The starting design was a 66-residue minibinder that sat against its target, a metal-binding protein, using a helix, a strand and the loop between them.

Target sequence: MGERTEILVCIKCKRGTDVTDDGERPGQRLFDELQARGLPEGLDLRAVECLQNCDSGCSVALRGGGDKWTYLYGNLHEASHLDTLIEGAALYHETSDGLIPWRTRPEHFKRNCIARIPPLEDNNG

Starting binder: GHHHGGYHYLHIVFPKMNKREAREFFERLRQDSFLRKYADFFLADVDEMEPDESLPAYILAIPVIQ

In silico complex, binder last:
Amino acid sequence: MGERTEILVCIKCKRGTDVTDDGERPGQRLFDELQARGLPEGLDLRAVECLQNCDSGCSVALRGGGDKWTYLYGNLHEASHLDTLIEGAALYHETSDGLIPWRTRPEHFKRNCIARIPPLEDNNG
Amino acid sequence: GHHHGGYHYLHIVFPKMNKREAREFFERLRQDSFLRKYADFFLADVDEMEPDESLPAYILAIPVIQ
């Protein structure tokens, strides 16, 4: 069982005001900045085409395997939230169920959670 | 509806709630045997919240097999 944490970045997120006419989408920039920063051991970065449309910011999902809840966060900006996202993903990685304790959860994650997705129950079919 | 590979998502939409509203909401949710485990997960957050904090509006998206 992998204990790796995936940071899924929507590189084609349809942020309401950002346009790719100049050749660079906000989600792609977020992905590129995370990749350039380098991630702690155990964290993987992945590009995805769509997580959810957001009106005002990029979205990212944290996913840690079959036993962890998946969390979708929004309103992320590459100029402001790289450290927060890396720190939060590392905290997520250390949990057993994907729930970062409230007192240690980054403020942005507290205020900008879009969705919480429980793990699949694989025992039924 | 849904489209992906044999999964649907049951969406439960939560409004923005202060701590007291959230506790009352999730304690009621906890009365349902199916939803209890999810409610307990959310109550862990509520238990640690400061009185002046709120939970955002957000979605519980439960994957279900068709």

The binder's second strand paired with a target strand, with I59 and A61 making backbone hydrogen bonds to the stretch from target I114 to R116. Its second helix laid Y38, F41 and F42 against target W69, while the end of that helix and the following loop gathered around target W102. The structures and all changes in binding described here were computed, and none was checked by experiment. Each mutant was compared with the parent, meaning the best design up to that point, and all mutations were in the binder.

Per the model, D45W moved binding sharply downward. Binder D45, in the helix, had packed against target W102 and formed salt bridges with target R105 and R116. The mutant could not be placed reliably. Tryptophan removed the negative charge that complemented those arginines, and its bulk may have added to the cost.

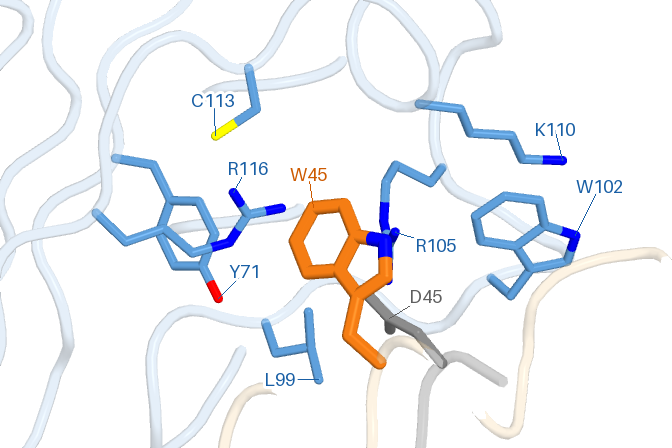
D45W near target W102, R105 and R116, with the old side chain in gray, the new one in orange and target residues in blue. Here and below, any dashes link polar atoms that lie close in one sampled model; the text follows the consensus of the predictions, so the two can differ.

Y38I came out worse than the parent in the prediction. The helix tyrosine had rested on target W69 and P118, and with isoleucine no dependable binding geometry emerged. A shorter, branched side chain probably could not cover those rings as well.

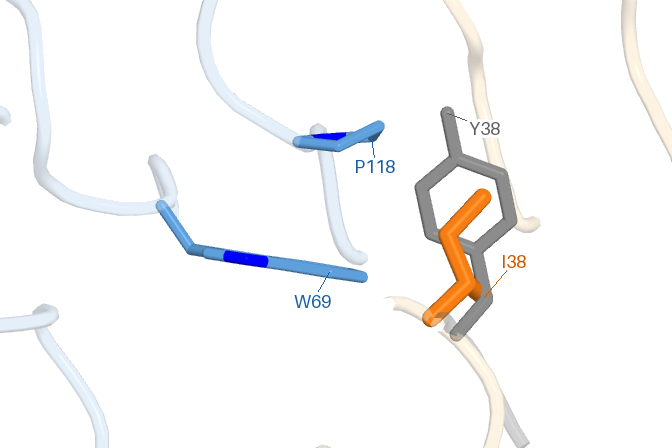
Y38I beside target W69 and P118.

With E48W in place, the binder was predicted to underperform the parent. The tryptophan still touched target W102 and R103, but the glutamate's hydrogen bonds to their backbone were gone. That suggested packing alone was not enough at this end of the helix.

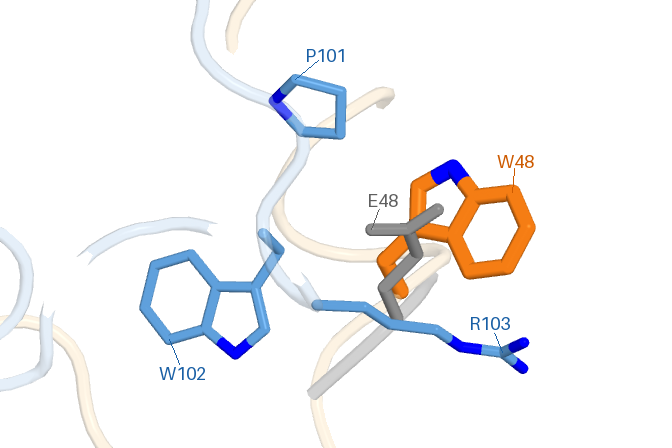
E48W with target P101, W102 and R103.

Modelled engagement of the target waned steeply with L60Y. Binder L60 had reached from the strand to target W69 and P118, whereas the mutant had no trustworthy placement. One possible cause was a hydroxyl pushed into a nonpolar spot without a hydrogen-bond partner.

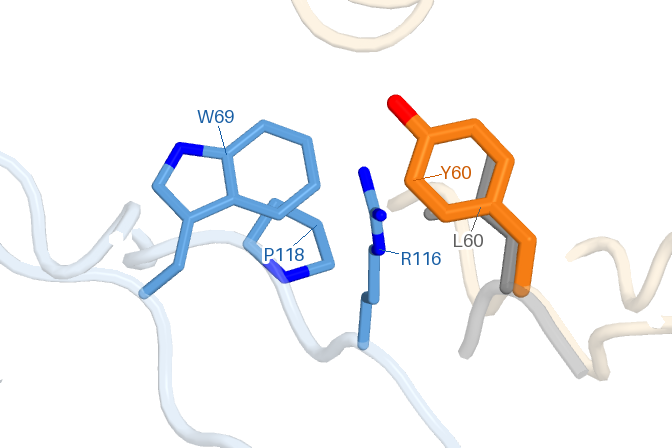
L60Y among target W69, R116 and P118.

After L55K, computed binding moved downward. The loop leucine had leaned on target W102, and the model could not settle on a complex for the lysine. A charged, flexible side chain was presumably a poorer cover for the indole.

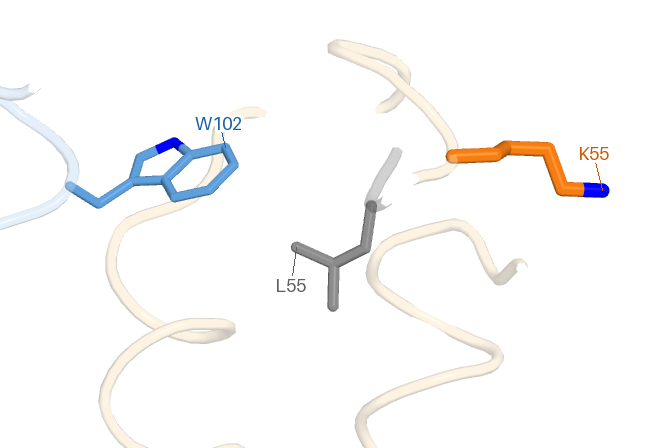
L55K near target W102, with the mutant laid onto the parent's pose.

D45T was also predicted to be worse than the parent, and its position on the target was uncertain. Threonine is close to aspartate in size but cannot form salt bridges with target R105 and R116. Since both a small and a large neutral replacement had lost ground, the charge itself seemed to matter.

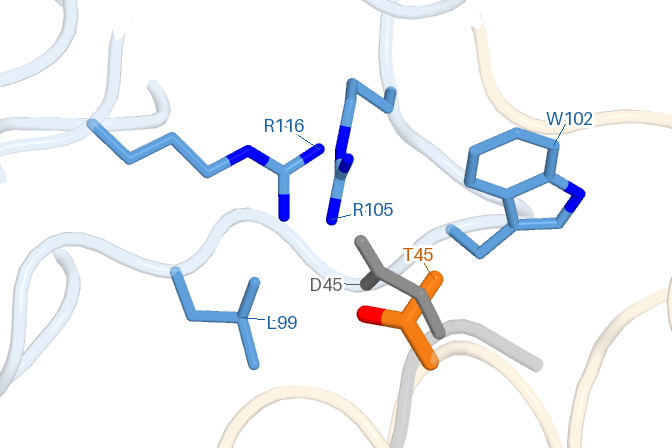
D45T with target L99, W102, R105 and R116.

Carrying I62W, the binder fell short of the parent in the model. The strand isoleucine had sat against target P118. Tryptophan may have been too large there, though without a reliable structure that remained a guess.

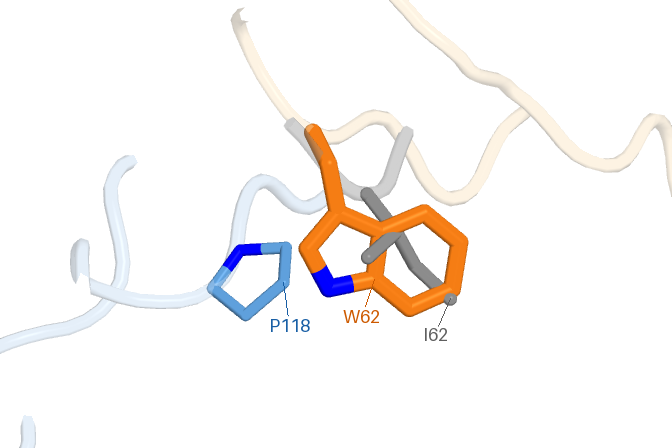
I62W next to target P118.

Predicted engagement weakened with Y38K. Lysine removed the ring that had lain on target W69 and P118, and no convincing arrangement replaced it. Taken with Y38I, this pointed to a preference for a broad aromatic surface.

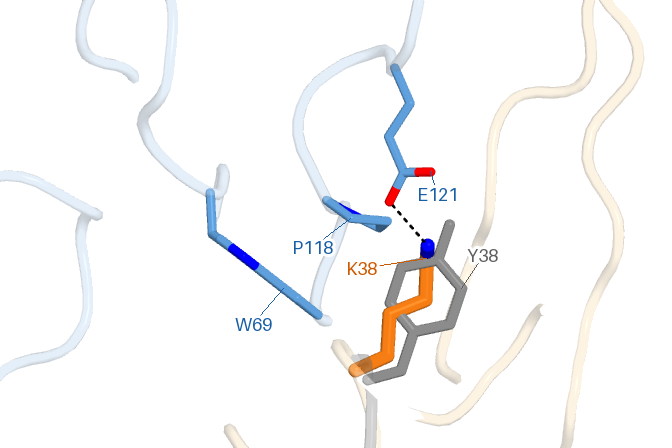
Y38K with target W69, P118 and E121.

Per the model, L60F moved binding sharply upward, and this mutant became the parent. Phenylalanine touched the same target residues as leucine, W69 and P118, so the gain probably came from a better fit of its flat ring against the indole and the proline. The comparison with L60Y was instructive: the two side chains differ only by a hydroxyl, yet their outcomes were opposite. The site apparently welcomed a ring but could not accommodate the hydroxyl's polarity or extra length.

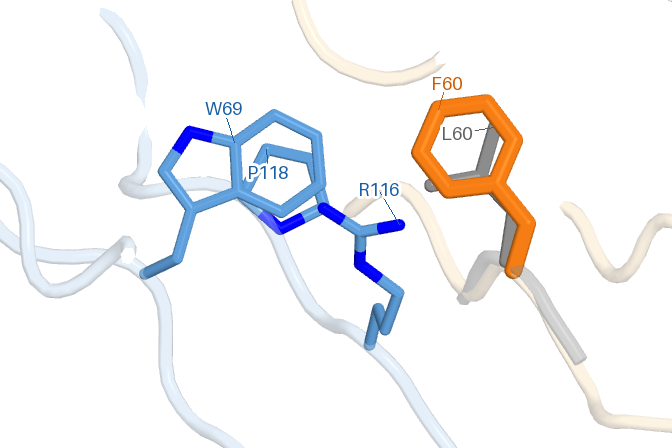
L60F among target W69, R116 and P118.

Against the new L60F parent, A61F was computed to be worse. The backbone hydrogen bond to target R116 survived and the ring added packing on target A115 and I117, but binder I62 lost touch with target P118. The added bulk may have shifted the strand, costing more than the new contacts returned.

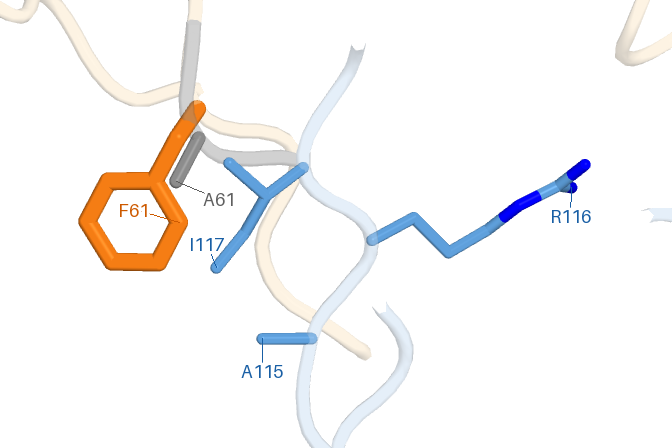
A61F with target A115, R116 and I117.

With A61E, the binder was likewise expected to trail the parent. Glutamate kept the backbone bond and touched target I117, and binder F41 picked up target Y71. However, binder Y7, E48 and Y58 lost their packing on target L120, R103 and C113, respectively. Both larger residues had disturbed contacts elsewhere, which suggested that alanine suited this position because it was small.

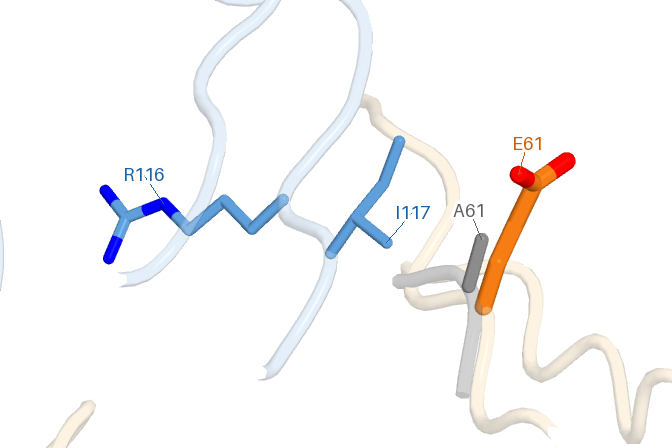
A61E beside target R116 and I117.

Engagement by the E48V mutant dropped a long way in the prediction. In this parent, E48 had a salt bridge to target R103 in addition to its packing and backbone hydrogen bonds with target W102 and R103. Valine retained only the packing on W102. As with E48W, losing the carboxylate was the likely problem, and the shorter valine gave up R103 altogether.

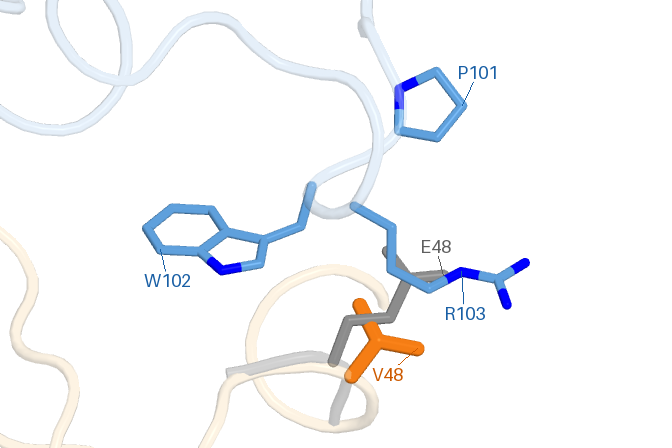
E48V with target P101, W102 and R103.

After F41V, modelled binding moved upward, so the parent now carried L60F and F41V. The phenylalanine had contacted target W69, D97 and L99, while valine kept W69 and L99 and no longer reached D97. Withdrawing a greasy ring from an acidic residue, or easing crowding around target W69, might have helped, but the contacts did not establish the cause.

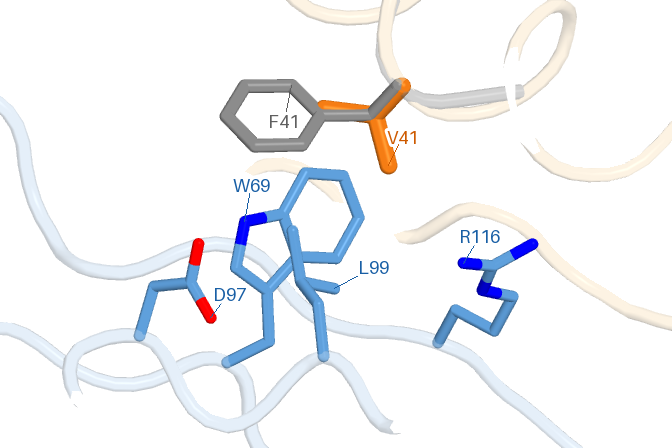
F41V with target W69, D97, L99 and R116.

N18S was predicted to be about equivalent to this parent and was not kept. Neither asparagine nor serine made a consistent contact with the target from that loop position, so there was little to gain or lose at the interface.

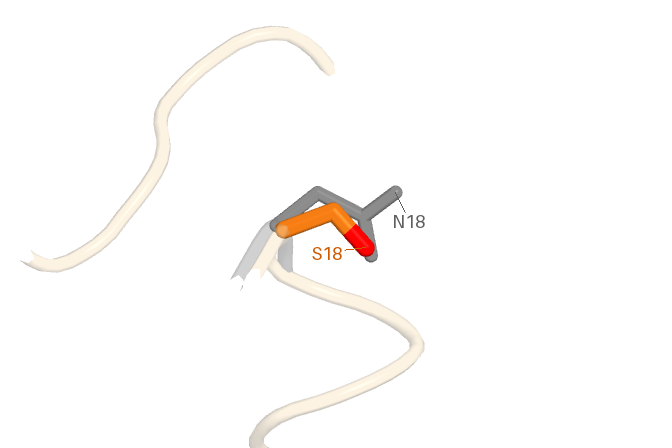
N18S, with no target residue close enough to be drawn.

With I65R in place, the binder roughly matched the parent in the model, and the parent stayed as it was. Binder I65, near the C terminus, had lain against target L120, whereas arginine lay against target D122. Despite the opposite charges, no salt bridge appeared.

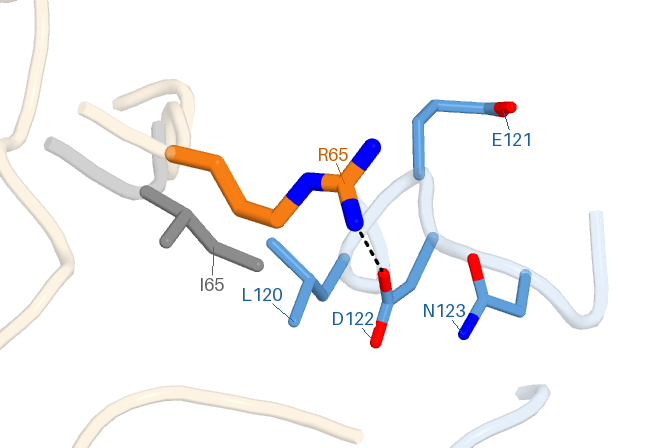
I65R near target L120, E121, D122 and N123.

Computed engagement waned with F42M. The helix phenylalanine had spanned target W69 and R116, and methionine held only R116. Binder F60 gained contact with target R116 but lost target P118, and binder Y58 lost both its packing on target C113 and its hydrogen bond to target R116. The ring at position 42 thus seemed to help position other interface side chains.

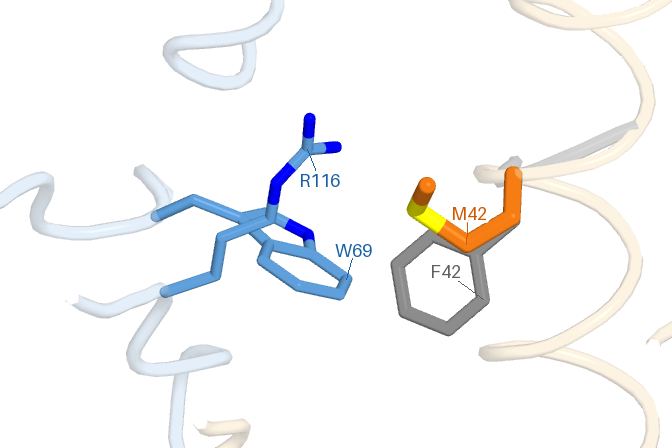
F42M beside target W69 and R116.

Per the model, M49V sent binding far below the parent's. The methionine, just past the helix, had packed against target W102, and the valine mutant gave no reliable complex. Valine may have been too short to reach the indole, or its branching may have altered the loop.

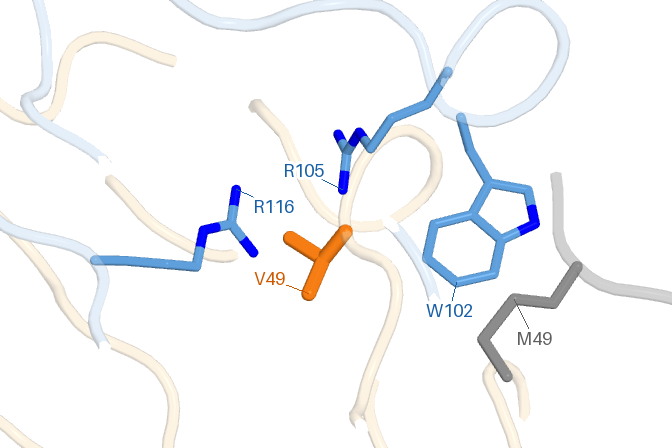
M49V near target W102, R105 and R116, with the mutant laid onto the parent's pose.

I65L came out about level with the parent in the prediction and was not carried forward. Leucine touched target L120 just as isoleucine had. Together with I65R, this suggested a tolerant position at the edge of the interface.

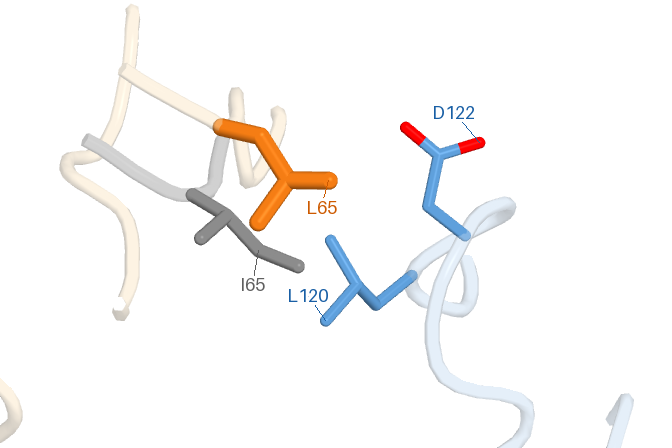
I65L with target L120 and D122.

The best design overall was the starting binder with L60F and F41V. It was predicted to bind far better than the start, and its interface was modelled with confidence.

Final binder: GHHHGGYHYLHIVFPKMNKREAREFFERLRQDSFLRKYADVFLADVDEMEPDESLPAYIFAIPVIQ

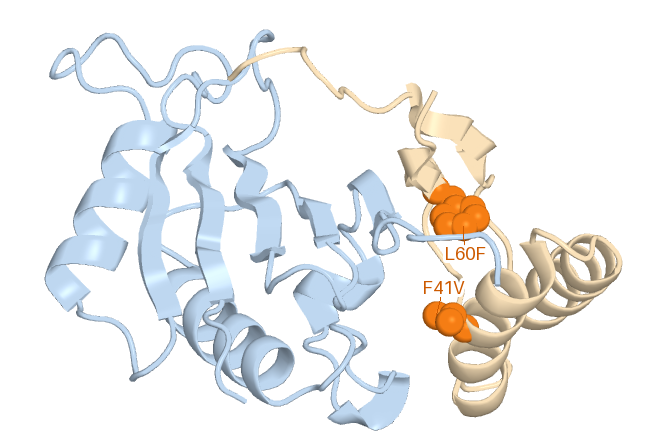
The whole final complex, with the target in pale blue, the binder in pale orange and binder V41 and F60 as orange spheres.

Taken together, the predictions favored a binder that paired its strand with target I114 to R116 and fitted closely over two tryptophans. Around target W69 and P118, that meant aromatic rings at binder positions 38 and 42, phenylalanine at 60, and compact aliphatic residues at 41 and 62. Around target W102, it meant methionine at 49 and leucine at 55 for nonpolar packing, aspartate at 45 to meet target R105 and R116, and glutamate at 48 to hydrogen-bond with the target backbone. Binder positions 18 and 65 tolerated the changes tried. The things to avoid, according to the model, were neutral replacements for those two acids, tyrosine at 60, larger side chains at 61 or 62, loss of the rings at 38 or 42, and a short branched residue at 49 or a lysine at 55.